Q: A tyrosine in a helix near the start of the target chain meets both chains of this antibody Fv. The target is an LSM domain protein from Staphylococcus.

Target sequence: MYLYDYIGKNVKVETNDGRTFEGRAIGVDDDDDNESGYYSLNIKLNKKDNFIIDLDEPEITSIEIIN

Starting Fv: VH: QVQLQQSGPELVRPGVSVKISCKGSGYNFAGYLMHWVKQSHAESLEWIGVIIPVDGEANYNQKFKDKATMTVDISSSTAYLELARLTSEDSAIYYCARITVIGFAFAYWGQGTLVTVSS VL: DIVMTQTPKFLLVSAGDKVTITCKASQSVKQYVTWYQQKPGQSPKLLIYYAKTRAAGVPDRFTGSGYGTDFTFTISTVQAEDLAVYFCQQRKERPLTFGGGTKVEIK

Backbone model:
């Protein structure tokens, strides 16, 4: 349930493969039937294009609000 | 080395309010959420709520919404918990806590603040 | 609110014994169960997250298992330093709720 607190916030996120993303958290996928079985965070990236990424909880190794 | 340092113990009479503090250091205080947890006795932990320091937005356990008020002061890196109209049922240890992102679990806890309400 | 029913409430054991603690959730919490240890006079310490993954630095004798509603925490060979109260916690839904705790004492 923690991911819902990030919705509407600008965040800096690091992933377990070492990549870093910055953007606005715009949603949480809470579908219990999804293939991973985890909550995931939807981030609209700030850089270049308005690209949206979807990160499962275990992929996230750091998340910081940067407003 | 994330550290959460809480204010000292409070001995108060029924009916007054108390405000306890939690100073965060070793990390960017504004960037991370702060939680509060009540421990009434050795086997009783209850989640009070969470506050987002950047805008002060708070989400409360409904059980505590008329008892507890969470605030923050970013300039001092300090979170506050105010408890209103104290009764003996409010006597407890109160913890501030922060999650570790790996696992989204409470890995960082303050040392606790003992509040004792005595008649 | 999701109720976490933790049993037993109290264990008196000898060093070297196996300790088993269970938590039952009133509805499915999937893998979103965390286990904490609280030694006398200390704040809670994170041991296990996602029901079965040990936190960094946690000895192998501490294990967790389960999914959905039935969860088990085990200390395979209990040591004197394991004297503590142990708690399960769910974070599938708000409010976050804890089990009632298990006090483990060593003879």
């Amino acid at each position: 349930m923690y991911l819902y607190d990030y919705i509407g916030k600008n965040v800096k996120v690091e992933t377990n493969d070492g990549r870093t993303f910055e953007g606005r958290a715009i949603g949480v996928d809470d579908d219990d039937d999804n293939e991973s079985g985890y909550y995931s965070l939807n981030i609209k990236l700030n850089k270049k294009d308005n690209f949206i990424i979807d990160l499962d909880e275990p992929e996230i190794t750091s998340i910081e609000i940067i407003n | 080395q994330v550290q959460l340092q809480q204010s000292g113990p409070e001995l108060v009479r029924p009916g007054v309010s108390v405000k306890i503090s939690c100073k965060g250091s070793g990390y960017n205080f504004a960037g991370y959420l702060m939680h509060w947890v009540k421990q009434s006795h050795a086997e009783s932990l209850e989640w009070i709520g969470v506050i987002i320091p950047v805008d002060g937005e708070a989400n409360y356990n409904q059980k505590f919404k008329d008892k507890a008020t969470m605030t923050v002061d970013i300039s001092s890196s300090t979170a506050y918990l105010e408890l209103a109209r104290l009764t003996s049922e409010d006597s407890a240890i109160y913890y501030c806590a922060r999650i570790t992102v790996i696992g989204f679990a409470f890995a960082y806890w303050g040392q606790g603040t003992l509040v004792t309400v005595s008649s | 609110d999701i109720v976490m029913t933790q049993t037993p409430k109290f264990l008196l054991v000898s060093a070297g014994d196996k300790v088993t603690i269970t938590c039952k959730a009133s509805q499915s919490v999937k893998q979103y169960v965390t286990w904490y240890q609280q030694k006398p006079g200390q704040s809670p310490k994170l041991l296990i997250y996602y029901a079965k993954t040990r936190a960094a630095g946690v000895p192998d004798r501490f294990t967790g298992s389960g999914y959905g509603t039935d969860f088990t925490f085990t200390i395979s060979t209990v040591q004197a330093e394991d004297l503590a109260v142990y708690f399960c916690q769910q974070r599938k839904e708000r409010p976050l709720t804890f089990g009632g705790g298990t006090k483990v004492e060593i003879k």

What surrounds that tyrosine?

A: These structures are predicted, and every verdict on binding is computed from them, not measured. Antibody residues carry HC or LC for heavy or light chain, numbered sequentially along each; unlabelled residues are the target's. The tyrosine, Y2, lies against HC H35, I99 and F104 and LC R91 and L96. The HC loops also reach target strand residues K9 and T61 to I65, while the LC meets D32, Y38 and Y39.

Q: The first step changes HC I to L at position 99, HC I to P at position 102 and LC K to R at position 92. Is that a gain or a loss?

A: A predicted gain, so this becomes the parent sequence. LC R92, in CDR-L3, trades the lysine's hydrogen bonds to Y39 for salt bridges with D31 and D32, a pair that suits arginine's broad charged tip. HC L99 still rests on Y2, while HC P102 leaves T61 and only grazes P58 and I60. The salt bridges may explain the gain, but the three changes arrive together.

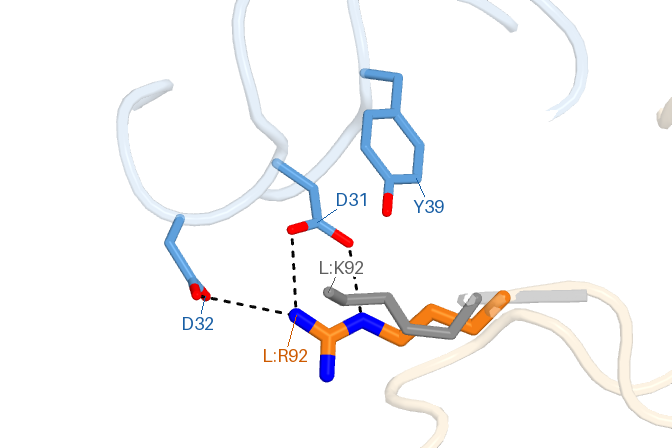
LC K to R at position 92, with the old side chain gray, the new one orange and target D31, D32 and Y39 blue. In every panel, a dashed line is a polar contact in that particular model; the description keeps to bonds found in a majority of the models.

Q: Which way does binding move with HC F to D at position 104?

A: Downward in the prediction, so the parent stays. This CDR-H3 ring lies against Y2, L3, E57 and I63, whereas aspartate reaches only M1, and HC L99 loses Y2 as well. A short, charged side chain probably suits this largely hydrophobic patch poorly.

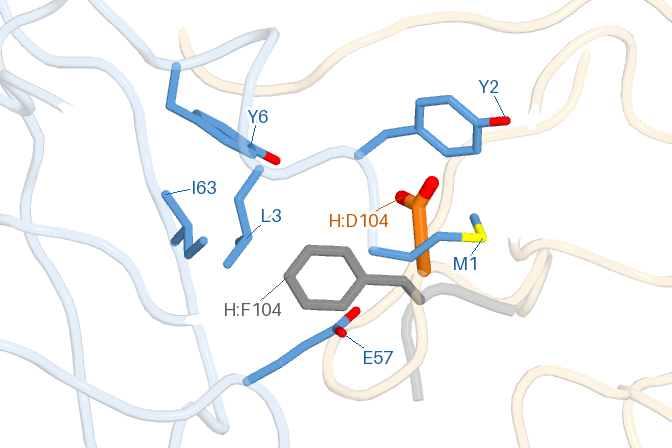
HC F to D at position 104, with target M1, Y2, L3, Y6, E57 and I63.

Q: What follows from HC V to A at position 101?

A: Predicted binding becomes stronger, and the change is kept. Alanine touches I60, T61 and S62 just as valine does, while HC P102 gains T61 and HC F104 gains I60, though LC L96 slips off Y2. Less bulk may let CDR-H3 settle closer to the strand.

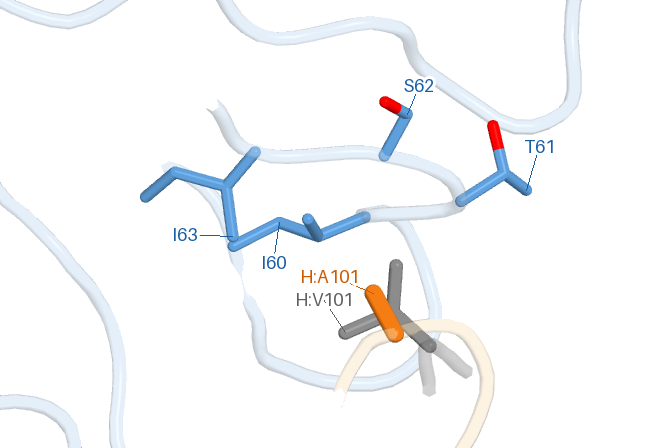
HC V to A at position 101, beside target I60, T61, S62 and I63.

Q: Take LC E to K at position 93 with LC L to P at position 96. Stronger binder, weaker binder or no change?

A: Stronger, as modelled, and both join the parent sequence. At the end of CDR-L3, proline sits against M1 and Y2, where leucine has no steady contact. LC K93 only brushes M1, like the glutamate, though its charge may suit this acidic target. HC N59 also gains a hydrogen bond to D5. Either change could be responsible.

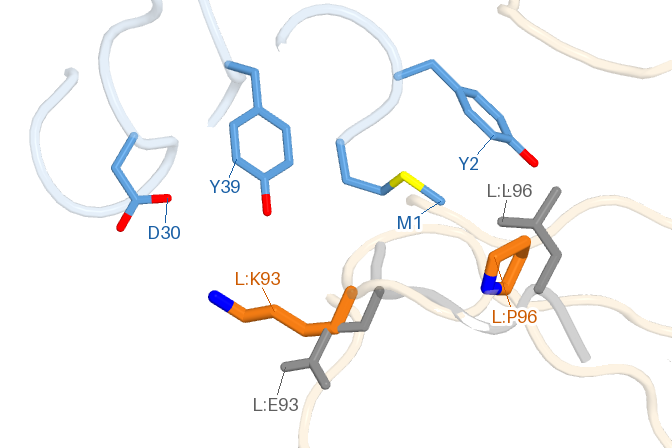
LC L to P at position 96 and E to K at position 93, with target M1, Y2, D30 and Y39.

Q: How would HC G to S at position 31, LC Q to P at position 31 and LC R to G at position 94 alter the interaction?

A: They are predicted to leave it about the same, and none is kept. HC S31 retains the backbone hydrogen bond with I65, adds another and touches E64. LC P31 meets Y38 as glutamine does. LC G94 gives up the salt bridge with D5 and most contact with M1. Gains and losses may cancel.

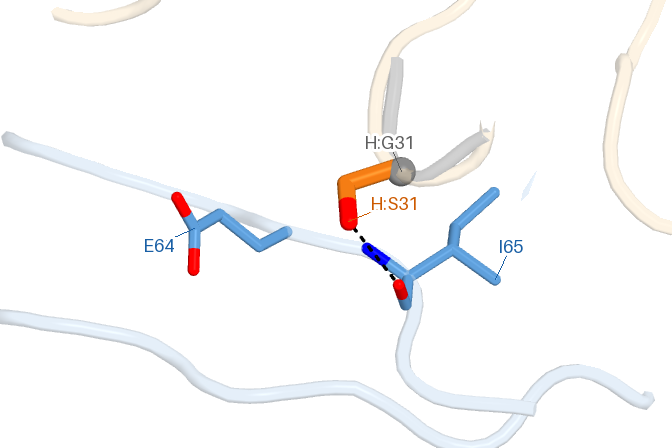
HC G to S at position 31, beside target E64 and I65.

Q: Compare the parent with a variant carrying HC P to Y at position 102 and LC P to N at position 96. Which binds more tightly?

A: The parent, by prediction. HC Y102 touches T61 as proline does. LC N96 hydrogen-bonds to Y2 but loses M1. The contacts hardly explain the drop; removing two prolines may loosen the loops.

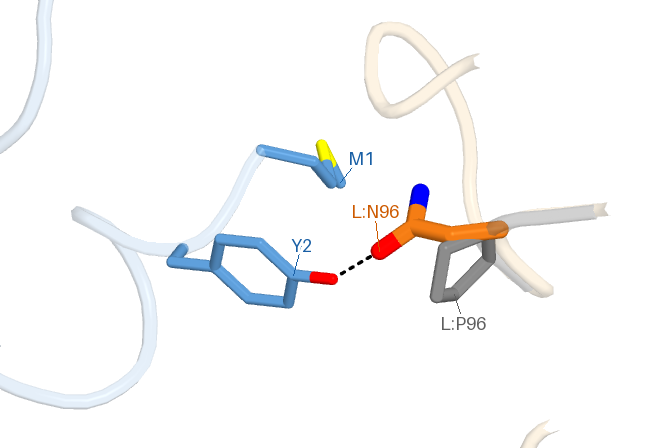
LC P to N at position 96, beside target M1 and Y2.

Q: Is HC Y to Q at position 32, with LC Y to K at position 32, a gain or a loss?

A: A predicted loss. HC Q32 exchanges contact with E64 for a hydrogen bond to the I63 backbone. In CDR-L1, LC K32 forms a salt bridge with D31 and a bond to the G37 backbone, but loses Y38 and the bond to the Y39 backbone. The new polar links apparently cannot replace the two rings.

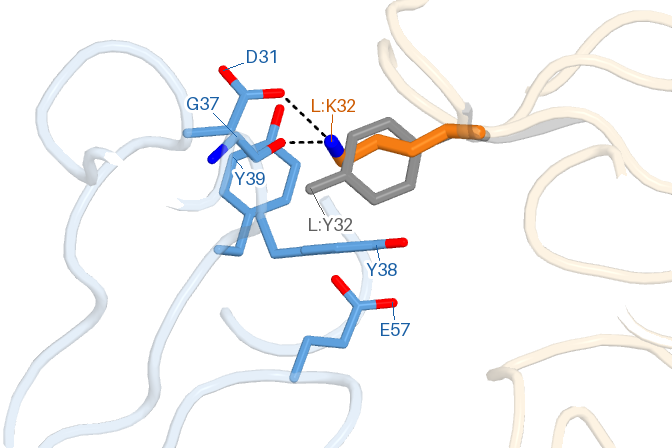
LC Y to K at position 32, with target D31, G37, Y38, Y39 and E57.

Q: Where does LC R to D at position 94 take binding?

A: Downward, as computed. Arginine lies along M1 and pairs with D5; aspartate only hydrogen-bonds to the M1 backbone. Since the earlier variant with glycine here holds level, a negative charge near D5 may matter more than the missing salt bridge.

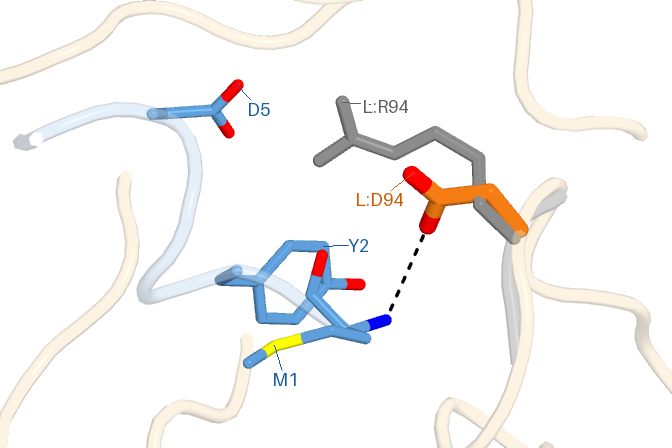
LC R to D at position 94, near target M1, Y2 and D5.

Q: What is the consequence of LC Y to N at position 32 with LC P to L at position 96?

A: Predicted binding becomes much weaker. LC N32 loses all of the tyrosine's contacts with D31, Y38 and Y39, and LC L96 holds neither M1 nor Y2. Two parts of the LC surface let go together, so their shares cannot be separated.

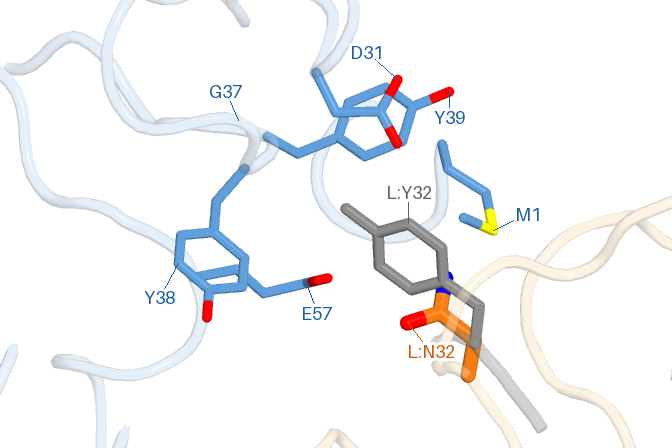
LC Y to N at position 32, with target M1, D31, G37, Y38, Y39 and E57.

Q: Where would you place HC G to S at position 31, P to S at position 102 and F to E at position 106: stronger, weaker or unchanged?

A: Far weaker in the prediction. HC S31 makes the same extra contacts as before, while HC S102 nearly leaves T61. HC F106 only skims Y2, yet with glutamate there, HC H35 and L99 both lose that tyrosine. The phenylalanine may support the pocket from behind.

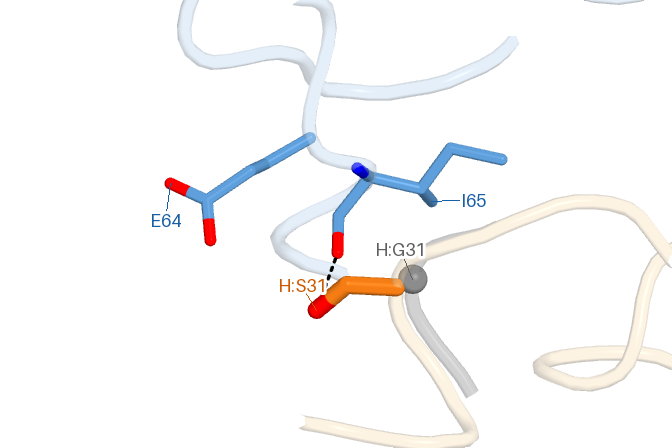
HC G to S at position 31, next to target E64 and I65.

Q: How would HC I to V at position 52, HC F to S at position 106 and LC Q to I at position 89 affect the interaction?

A: They are expected to weaken it greatly. HC V52, in CDR-H2, keeps K9, and the other two lose only faint contacts with Y2. However, HC A101, P102 and F104 each lose a contact, which suggests that CDR-H3 shifts, perhaps again for lack of the ring at HC 106.

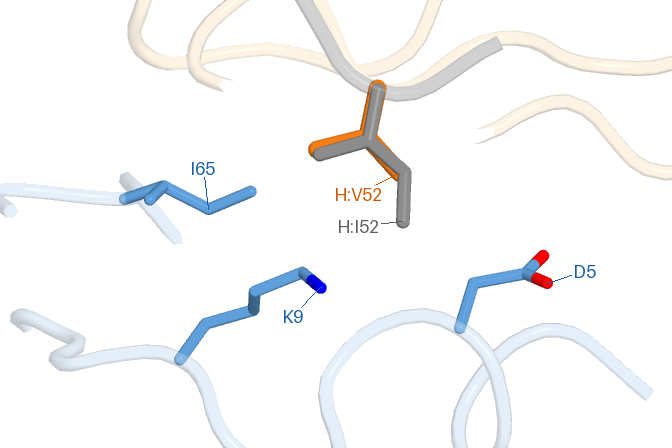
HC I to V at position 52, with target D5, K9 and I65.

Q: Which binds more tightly, the parent or a variant with HC A to H at position 101 and F to L at position 104?

A: The parent, by a wide predicted margin. Histidine adds S62 and I63 to alanine's contacts, while leucine keeps Y2, L3 and E57 but falls short of I60 and I63. Touching more of the strand does not rescue the pair, and the histidine may crowd it.

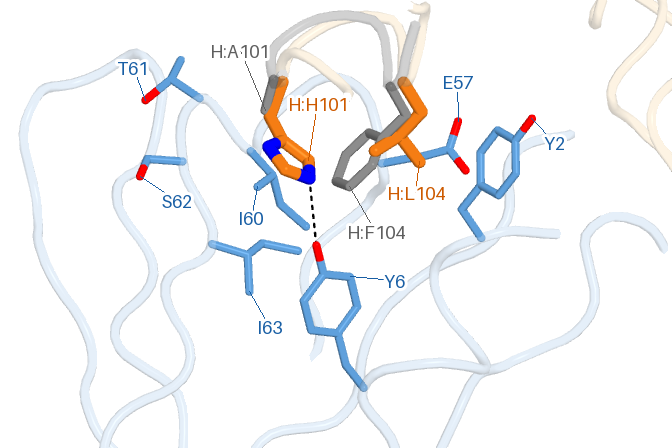
HC F to L at position 104 and A to H at position 101, with target Y2, Y6, E57 and I60 to I63.

Q: Is HC V to A at position 50 a gain or a loss?

A: Seemingly neither: the prediction is a wash, and the parent stays. This CDR-H2 valine only grazes D5 and alanine makes no steady contact, so there is probably little to lose.

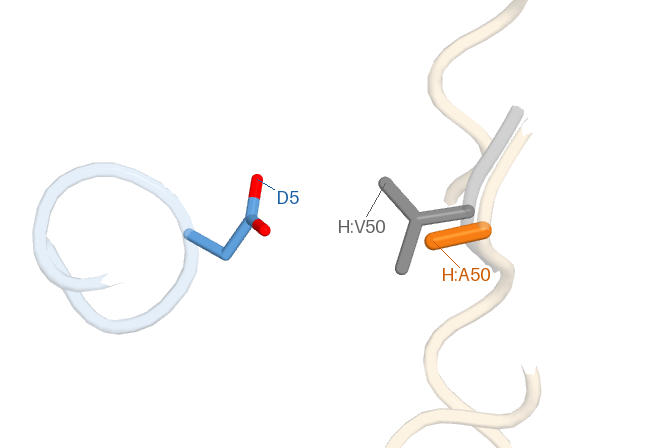
HC V to A at position 50, near target D5.

Q: Which way does binding go with HC D to W at position 55, HC F to V at position 104 and LC K to A at position 93?

A: Sharply downward, as modelled. HC W55 leans on K9 but cannot form the aspartate's salt bridge. HC V104 loses every contact the ring makes, although HC P102 picks up L3, I60 and I63. LC A93 remains marginal at M1. The two HC changes are the likelier causes.

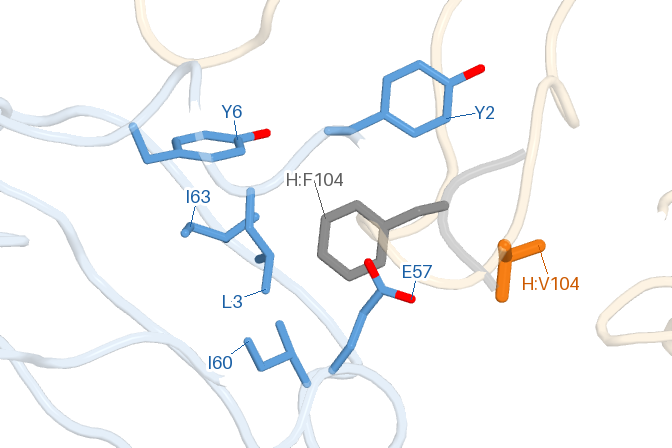
HC F to V at position 104, with target Y2, L3, Y6, E57, I60 and I63.

Q: What comes of HC L to I at position 99, LC Q to N at position 31 and LC P to L at position 96?

A: Predicted binding weakens. HC I99 keeps Y2, and LC N31 keeps Y38 and adds a hydrogen bond to it. LC L96 touches Y2 but not M1. That fits a preference for proline there, without isolating it.

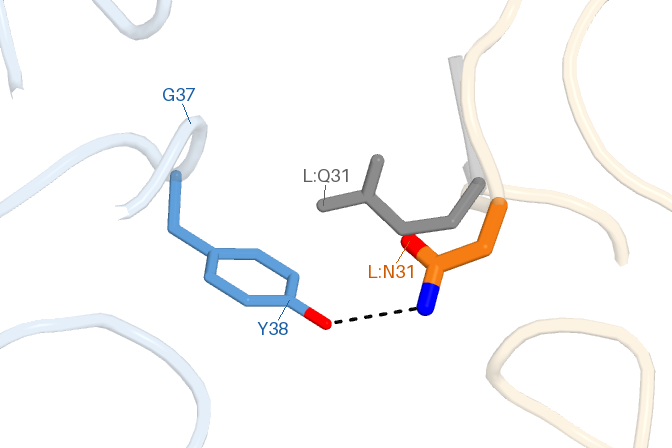
LC Q to N at position 31, beside target G37 and Y38.

Q: Does HC F to L at position 104, by itself, give a stronger binder, a weaker one or no change?

A: A weaker one, by prediction. Leucine retains L3 and E57 but loses Y2, I60 and I63. Hydrophobicity alone seems insufficient without the ring's breadth. The drop is smaller than with HC H101 alongside, implying that the histidine adds its own cost.

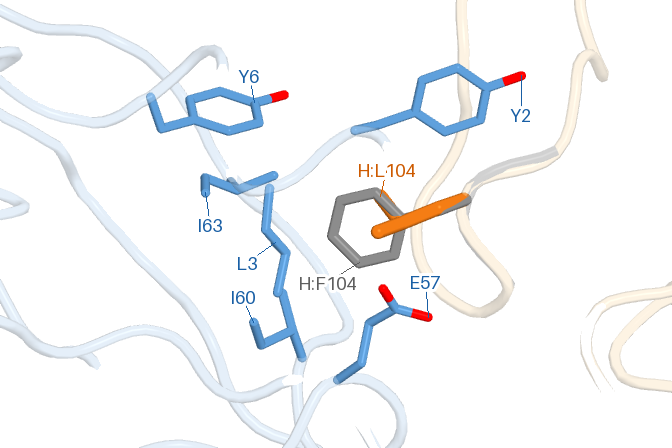
HC F to L at position 104, with target Y2, L3, Y6, E57, I60 and I63.

Q: How would HC E to D at position 57 and LC R to K at position 92 alter the interaction?

A: They would weaken it, the prediction says, although both charges are preserved. HC D57 still pairs with K9. LC K92 keeps D31 and the backbone bond to Y39 but loses D32, suggesting that arginine spans the two aspartates better.

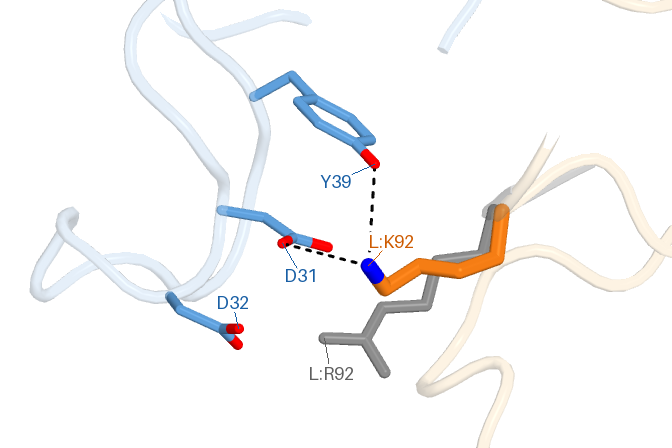
LC R to K at position 92, with target D31, D32 and Y39.

Q: Which binds more tightly, the parent or a variant with HC I to R at position 52, P to T at position 102 and F to Y at position 106?

A: The parent, by far, as predicted. The variant finds no reliable placement on the target, so contacts cannot explain the result. HC R52 would put a positive charge beside K9, but that is only one possible cause.

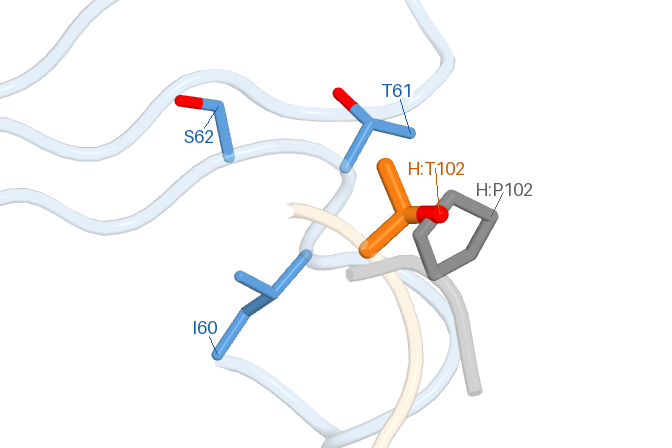
HC P to T at position 102, laid onto the parent's pose beside target I60, T61 and S62.

Q: Which design is best overall?

A: The one from the fourth step, carrying HC L99, A101 and P102 and LC R92, K93 and P96. It is predicted to bind far better than the start, with a confidently modelled interface.

Final sequence: VH: QVQLQQSGPELVRPGVSVKISCKGSGYNFAGYLMHWVKQSHAESLEWIGVIIPVDGEANYNQKFKDKATMTVDISSSTAYLELARLTSEDSAIYYCARLTAPGFAFAYWGQGTLVTVSS VL: DIVMTQTPKFLLVSAGDKVTITCKASQSVKQYVTWYQQKPGQSPKLLIYYAKTRAAGVPDRFTGSGYGTDFTFTISTVQAEDLAVYFCQQRRKRPPTFGGGTKVEIK

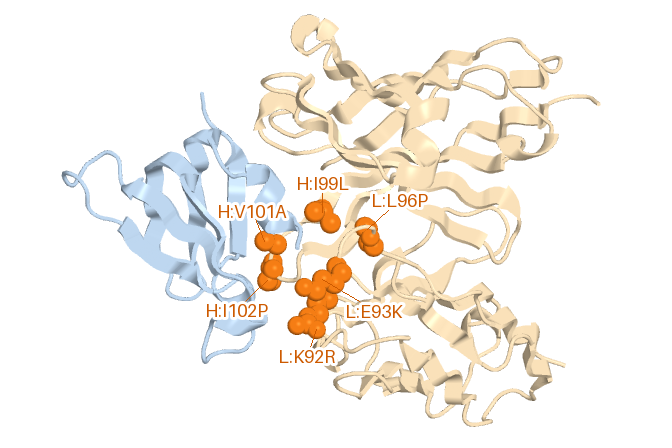
The final complex, target pale blue and binder pale orange, with side chains that differ from the start as orange spheres.

Q: What does this target want from a binder?

A: The predictions favor a snug enclosure around Y2, above all phenylalanine at HC 104, which also spans L3, E57, I60 and I63. They favor a small side chain at HC 101 and, on evidence from combined changes, prolines at HC 102 and LC 96, phenylalanine at HC 106 and tyrosine at LC 32 against Y38 and Y39.

Around that core, the favored design matches charges: LC R92 with D31 and D32, LC R91 with E57, LC R94 with D5, and HC D55 and E57 with K9. The predictions argue against acidic residues at HC 104 or LC 94, bulk at HC 101, and trading aromatic rings for smaller or polar side chains, even when new hydrogen bonds appear.